# Editing a nanobody against an SRPBCC domain-containing protein

The starting design was a 114-residue nanobody that rested its CDR1 and CDR2 loops against an SRPBCC domain-containing protein from Weeksellaceae. All structures and outcomes described here were computed, and none was checked by experiment.

Target sequence: MKELKFSIIIEASPQKVWDALWNQDSYSQWTSAFQQGSRYEGSLDEGSIVRMFDAGNNGMYNLVLVNKPFREMKFRHLGWLHNGAEDPQDWTDSTETYLLQTLNSTTELTVLVNALEEFVGFFISRMPEALKQIKILAEK

Starting design: QVQLVESGGGLVQAEGSLRLSCLVSGDVPYILEIGWYRQAPGKQREFVARIDIYNAKDYADSVRGRFTISKDNSKKTLYLQMGSLQPEDTAVYYCRLESDDVYWGQGTQVTVSS

Here is the predicted structure of the unmutated complex.
Amino acid sequence: MKELKFSIIIEASPQKVWDALWNQDSYSQWTSAFQQGSRYEGSLDEGSIVRMFDAGNNGMYNLVLVNKPFREMKFRHLGWLHNGAEDPQDWTDSTETYLLQTLNSTTELTVLVNALEEFVGFFISRMPEALKQIKILAEK
Amino acid sequence: QVQLVESGGGLVQAEGSLRLSCLVSGDVPYILEIGWYRQAPGKQREFVARIDIYNAKDYADSVRGRFTISKDNSKKTLYLQMGSLQPEDTAVYYCRLESDDVYWGQGTQVTVSS
Repeated sequence: MKELKFSIIIEASPQKVWDALWNQDSYSQWTSAFQQGSRYEGSLDEGSIVRMFDAGNNGMYNLVLVNKPFREMKFRHLGWLHNGAEDPQDWTDSTETYLLQTLNSTTELTVLVNALEEFVGFFISRMPEALKQIKILAEK
Repeated sequence: QVQLVESGGGLVQAEGSLRLSCLVSGDVPYILEIGWYRQAPGKQREFVARIDIYNAKDYADSVRGRFTISKDNSKKTLYLQMGSLQPEDTAVYYCRLESDDVYWGQGTQVTVSS
């Protein structure tokens, strides 16, 4: 595992940033920086399992460790989705965290990823564009 | 500079087995998809098997159940275990890697005799 940190200043309220992150339409738009046709299924409530797909029904299923609206969303990655089927993995520390901090009339979004080694280059290459898309969506 | 080098091809009798390897060298920041394609004489290149970034495996119907794709990230090597080989499996087998660009190996010949 390798810890990665990304941040961006967004000129919008934390509520607008949160809605850009987790509303289905906007989620699919900013996650397209990683893969086209991305979506999620399931609840984002704390303790829920959420399934995050590409267009081909592959992806990851995740435990929602933290959901503090407008402040923090944290996922633990549990395993693969292969054509909709769960393939559990023994990943104890694979996580993704979205932190919002209000700075007067702006929001700082920090994304912390404790990444599998094979994903490090992917996050470094694609996350900056994803953050720009989140900013665009939140500032509408 | 990304390079893909296939090995393990050869002449084998029908019902035999071969294991192909594809060594990935150079600076590959990430792999969206890596897999095998083949081209028989006089035919178009066709899909055989692939592994995507979510470690999902997919096979052409003609090889499903007979071929197994796998990878070893520590060795930067993709494998194709080919079992129950038939003369129709005779082809040049190519390794394909998709990252920001698409890369192809030079291919390795597999010849299955009756």

Residues are numbered sequentially along each chain, without an antibody numbering scheme. In CDR1, the binder's Y30 lay along a target helix at G121, F122, S125 and R126, while L32 leaned on target F122. In CDR2, I53 met target F119 and F122, and Y54 reached between target loops and the strand bearing W80 and H82. Binder D52, N55 and A56 made further contacts nearby.

## Mutant 1: I53F

Binder I53, which sat against target F119 and F122, became phenylalanine. Following I53F, the binder was predicted to bind less tightly than the starting design, which remained the current lead. The new ring could not be placed reliably. It may have been too bulky for the space beside the target's own rings.

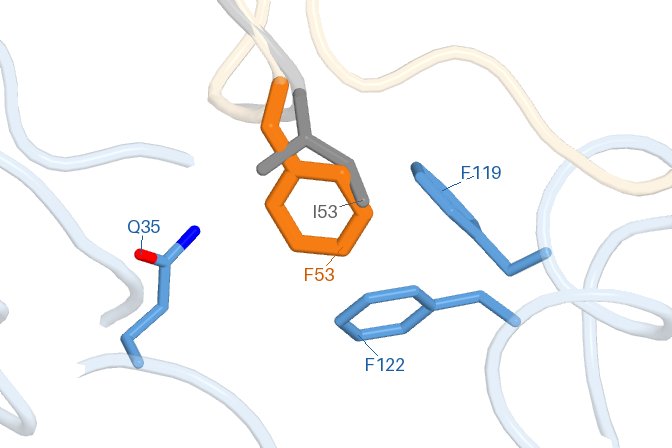
I53F near target Q35, F119 and F122, with the old side chain in gray, the new one in orange and target residues in blue. The close-ups each come from a single predicted structure, whose polar contacts are dashed; the description keeps to bonds found in a majority of the models.

## Mutant 2: A56N

Binder A56, whose methyl group touched target H82, was replaced by asparagine. Predicted affinity worsened sharply, and the edit was dropped. The mutant had no dependable pose, but a larger, polar side chain plausibly fitted poorly so close to the target's strand.

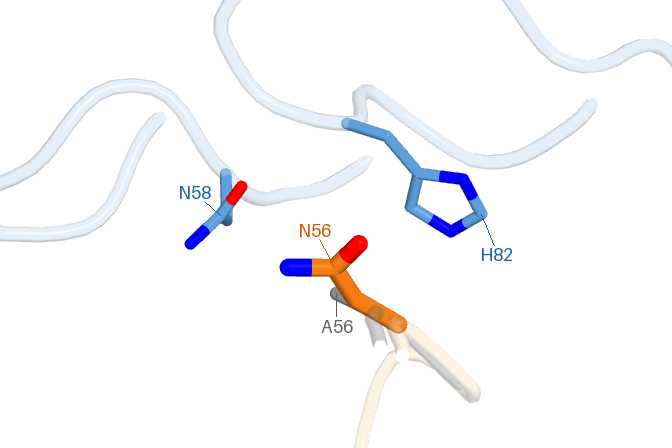
A56N beside target N58 and H82.

## Mutant 3: D52H

Histidine replaced binder D52, which hydrogen-bonded to target N58 and lay near the like charge of target D54. The change was computed to be roughly neutral for binding, so the current lead stayed.

H52 made no lasting contact with the target. Binder A56 left target H82, while binder N73 gained a hydrogen bond to target E118. Relief of charge repulsion and the new bond may have been offset by the lost contacts.

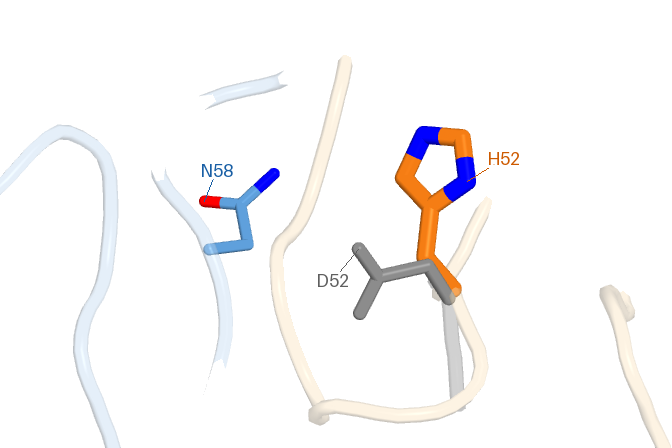
D52H next to target N58.

## Mutant 4: I53S

Serine took the place of binder I53 against target F119 and F122. Carrying I53S, the modelled complex appeared far less stable than the current lead, and isoleucine was retained. The resulting pose was uncertain. A small, polar serine would cover little of those aromatic rings, which suggested that the site needed a hydrophobic side chain of about isoleucine's size.

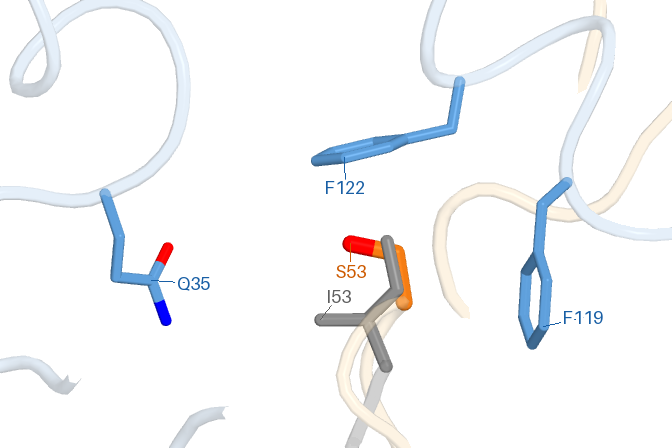
I53S with target Q35, F119 and F122.

## Mutant 5: Y30H+A56R

Binder Y30, which lined the helix and hydrogen-bonded to target R126, became histidine, and binder A56, beside target H82, became arginine. With both edits, the binder was expected to bind far less tightly than the current lead, and neither was kept.

No trustworthy pose emerged. Histidine might have covered less of the helix, and arginine might have crowded the strand, but this mutant could not separate their effects.

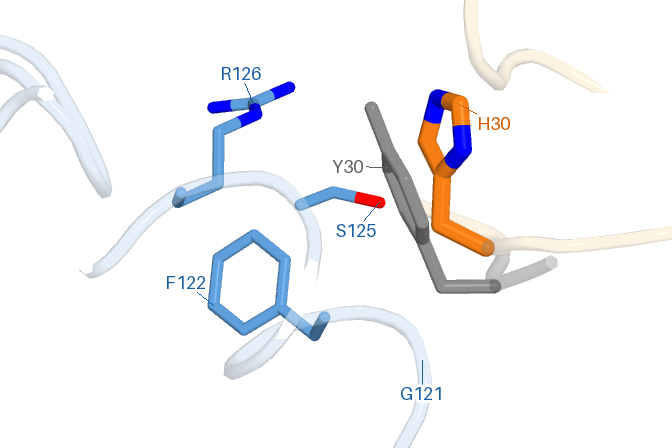
Y30H, with the mutant laid onto the earlier design's pose, near target G121, F122, S125 and R126.

## Mutant 6: P29Y+D52E

Binder P29, which only grazed target G121 and F122, became tyrosine. Binder D52, near target D54 and bonded to N58, became glutamate. Predicted affinity was roughly maintained, and the pair was not carried forward.

Y29 lay against target G121, I124 and S125, and E52 kept the bond to target N58. Binder Y54 exchanged contact with target D54 for F119, and binder N73 hydrogen-bonded to target E118. These contacts did not explain why the broader interface brought no gain.

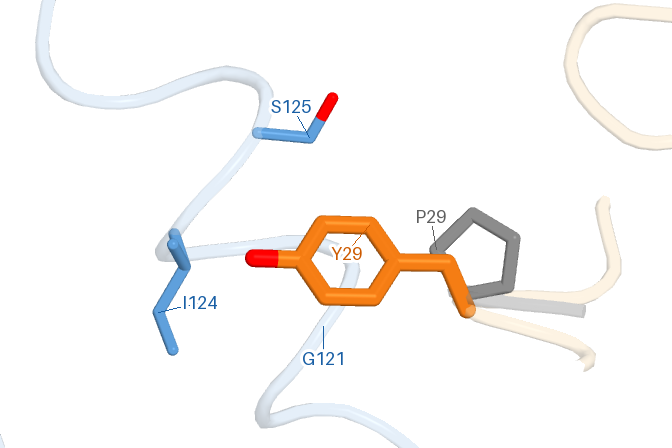
P29Y alongside target G121, I124 and S125.

## Mutant 7: Y54A

Binder Y54 was cut back to alanine. It had touched target Q35, D54, N58, G59 and W80 and made a backbone hydrogen bond to target H82. The edit was a large setback for predicted binding and was discarded. The binder's placement became unreliable. Alanine could in principle keep a backbone bond, so the likelier cause was the loss of the ring's packing.

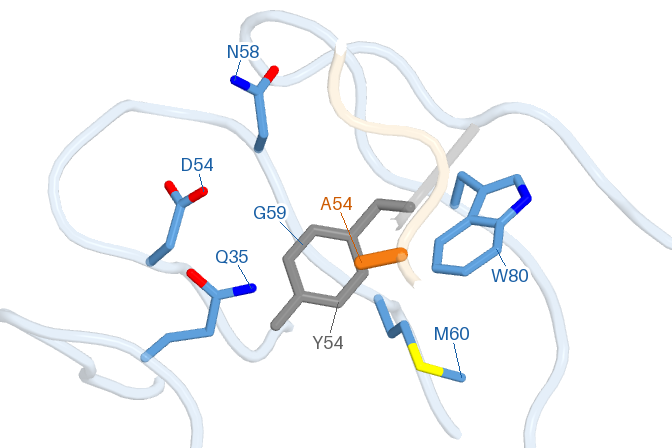
Y54A among target Q35, D54, N58, G59, M60 and W80.

## Mutant 8: D52N+N55Q

Binder D52, bonded to target N58 and close to target D54, became uncharged asparagine. Binder N55, resting on target W80, was lengthened to glutamine. The modelled complex appeared more stable than the starting design, and this mutant became the current lead.

N52 only brushed target D54 and N58, and Q55 stayed on target W80. Binder Y54 gained contact with target F119, and D100 in the binder's CDR3 hydrogen-bonded to target S125. Less repulsion and a longer reach across the tryptophan could both have helped, though neither edit was tested alone. D52H had already suggested that removing the charge was not always enough.

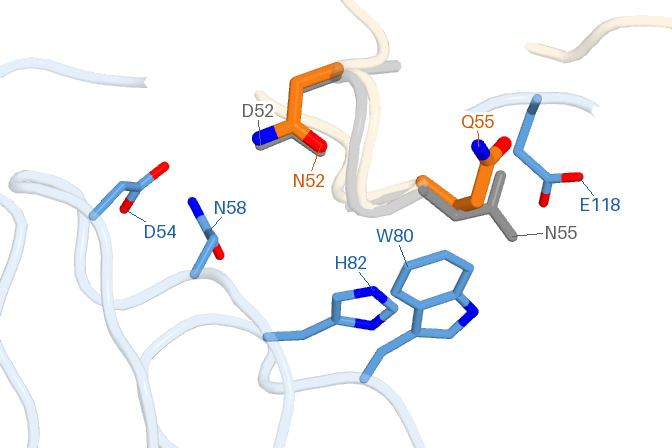
D52N+N55Q with target D54, N58, W80, H82 and E118.

## Mutant 9: Y30H

In the current lead, binder Y30 touched target G121, F122 and S125 and hydrogen-bonded to R126. Following its replacement by histidine, the binder was predicted to bind less tightly, so the edit was set aside.

H30 kept only the contacts with target G121 and F122, and binder D100 lost its bond to target S125. The smaller, more polar ring probably covered too little of the helix.

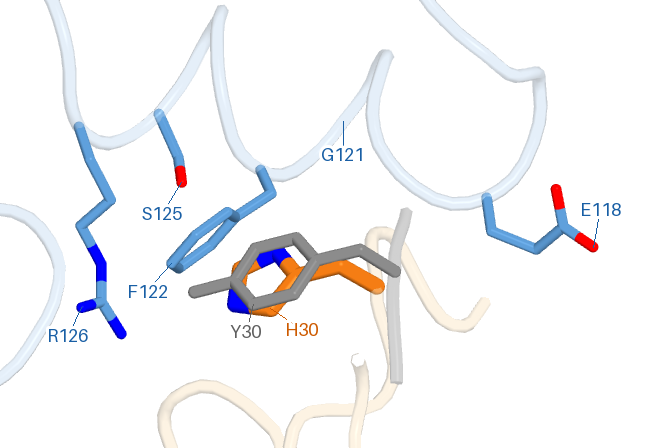
Y30H against target E118, G121, F122, S125 and R126.

## Mutant 10: P29H+Y54G

Histidine replaced binder P29, which just reached target G121. Glycine replaced binder Y54, which contacted target D54, N58, G59, M60, W80 and F119 and made a backbone bond to H82. Computed affinity fell steeply, and the current lead was unchanged.

The pose was too uncertain to read. Given Y54A, the missing ring was the likely cause, perhaps compounded by glycine's flexibility, although a cost from P29H could not be excluded.

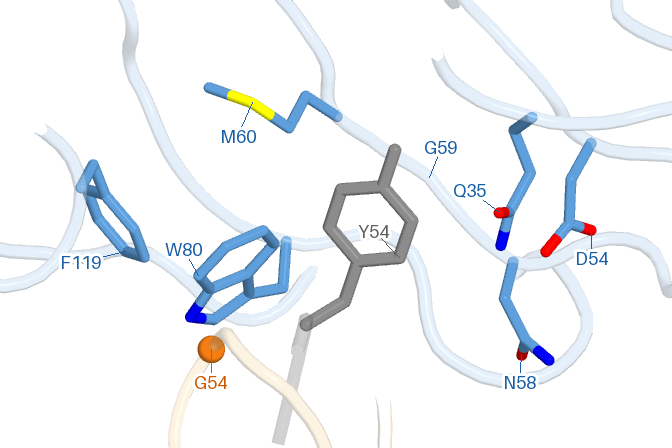
Y54G amid target Q35, D54, N58, G59, M60, W80 and F119.

## Mutant 11: Q55R

Binder Q55, lying on target W80, became arginine. Introduced into the current lead, Q55R was a predicted improvement for binding and was carried forward with D52N.

R55 still lay on target W80 and added a salt bridge with target E118. Binder L32 also gained contact with target Q35. Arginine probably suited this spot because its long side chain could cover the tryptophan while bringing a positive charge to the glutamate.

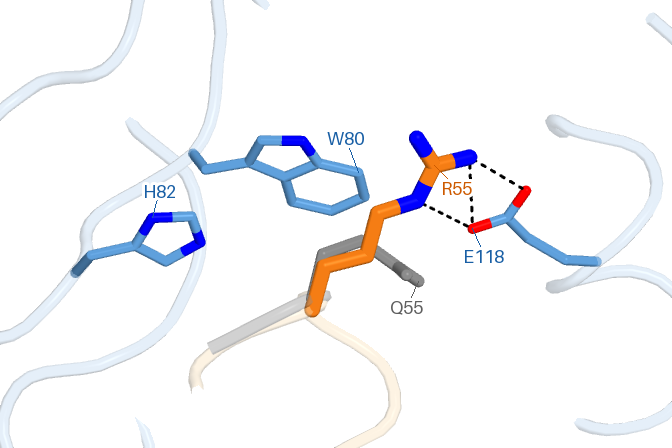
Q55R near target W80, H82 and E118.

## Mutant 12: Y54I+A56R

Binder Y54, set among target D54, N58, G59, W80 and F119, became isoleucine. Binder A56, now touching target N58, became arginine. Carrying both, the modelled complex appeared far less stable than the current lead, and the pair was rejected.

Neither side chain could be located with confidence. Branched isoleucine is a poor copy of a flat ring, and arginine is much larger than alanine, so either edit could have disrupted the fit.

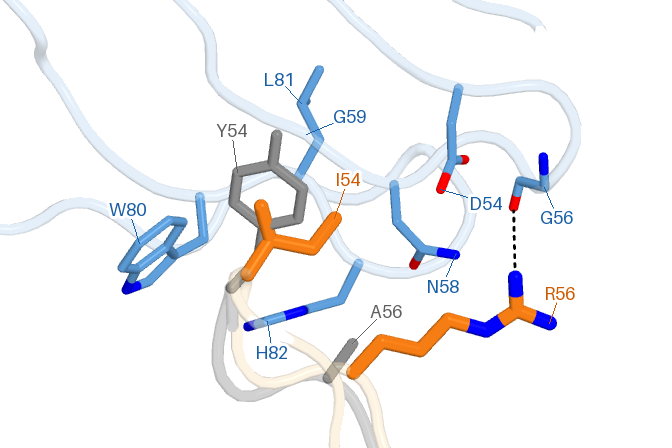
Y54I+A56R with target D54, G56, N58, G59, W80, L81 and H82.

## Mutant 13: Y54A

Alanine again replaced binder Y54, this time alongside N52 and R55. The tyrosine had contacted target D54, N58, G59, W80 and F119, with its backbone bond to H82. The mutant was predicted to bind far less tightly than the current lead and was not kept. It yielded no reliable pose. The neighbouring salt bridge apparently could not make up for the missing ring.

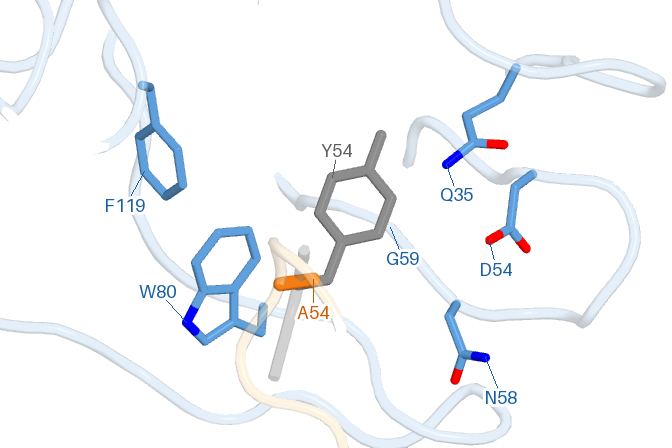
Y54A beside target Q35, D54, N58, G59, W80 and F119.

## Mutant 14: Y30F+L32F

Binder Y30 and L32 both became phenylalanine. Y30 had touched target G121, F122 and S125 and hydrogen-bonded to R126, while L32 had met target Q35 and F122. Predicted affinity improved, making this mutant the current lead.

F30 gave up the hydrogen bond but lay against target G121, F122, S125 and R126, and F32 kept leucine's partners. Binder D100 gained a salt bridge with target R126, while binder Y54 lost contact with target D54 and N58. Removing the hydroxyl may have freed R126 to pair with D100, and F32 may have fitted better against F122. The gain could not be assigned to either edit alone.

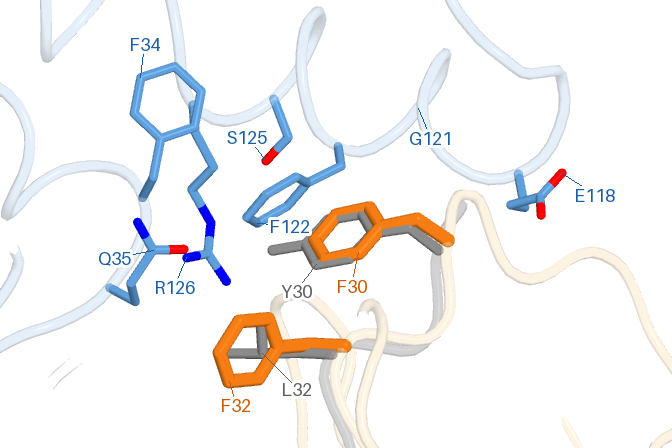
Y30F+L32F with target F34, Q35, E118, G121, F122, S125 and R126.

## Mutant 15: R55L

Leucine replaced binder R55, which covered target W80 and paired with target E118. The edit was a setback for predicted binding, and arginine stayed.

L55 still touched target W80, and binder Y54 regained target N58, but the salt bridge was gone. Hydrophobic contact alone therefore seemed to supply only part of what arginine offered.

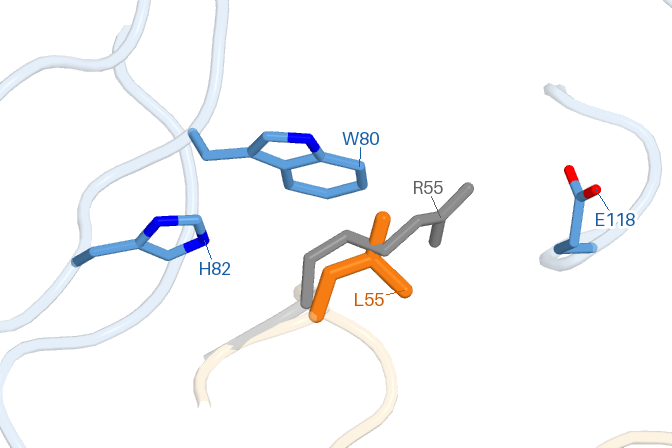
R55L next to target W80, H82 and E118.

## The final design: Y30F+L32F+D52N+N55R

The best design overall was mutant 14, with position 55 having passed through glutamine on its way to arginine. It was predicted to bind far better than the starting design, and its interface was modelled with confidence.

Final design: QVQLVESGGGLVQAEGSLRLSCLVSGDVPFIFEIGWYRQAPGKQREFVARINIYRAKDYADSVRGRFTISKDNSKKTLYLQMGSLQPEDTAVYYCRLESDDVYWGQGTQVTVSS

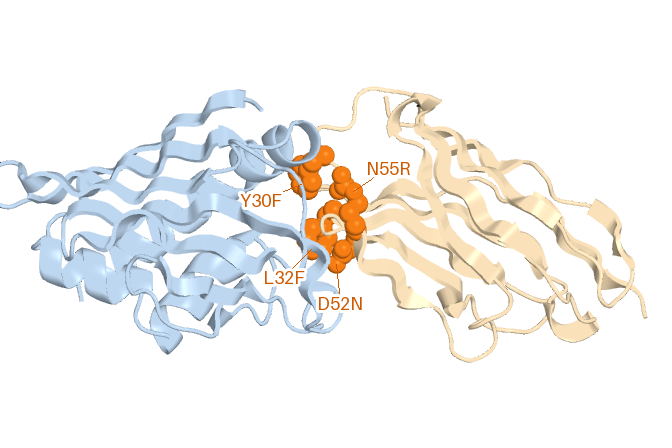
The whole final complex, with the target in pale blue, the binder in pale orange and the side chains that differ from the start as orange spheres.

## What this target wants from a binder

The predictions favored hydrophobic cover for the target's helix: phenylalanines at binder positions 30 and 32, tested together, around target F122, and isoleucine at 53 against target F119 and F122. They also favored keeping binder Y54, which finally contacted target Q35, G59, W80 and F119, with a hydrogen bond to Q35 and a backbone bond to H82.

Around this core, they favored complementary charges, with binder R55 lying on target W80 and pairing with E118, and binder D100 engaging target S125 and R126. Alanine suited binder position 56, beside target N58. Position 52 appeared more tolerant and ended as a neutral asparagine.

The predictions argued against removing the ring at binder position 54, enlarging 56, or placing serine or phenylalanine at 53, histidine at 30 or leucine at 55. Extra contact from a tyrosine at 29, tried only with D52E, brought no predicted benefit. The favored binder combined closely fitted hydrophobic side chains with charges opposite to those of target E118 and R126.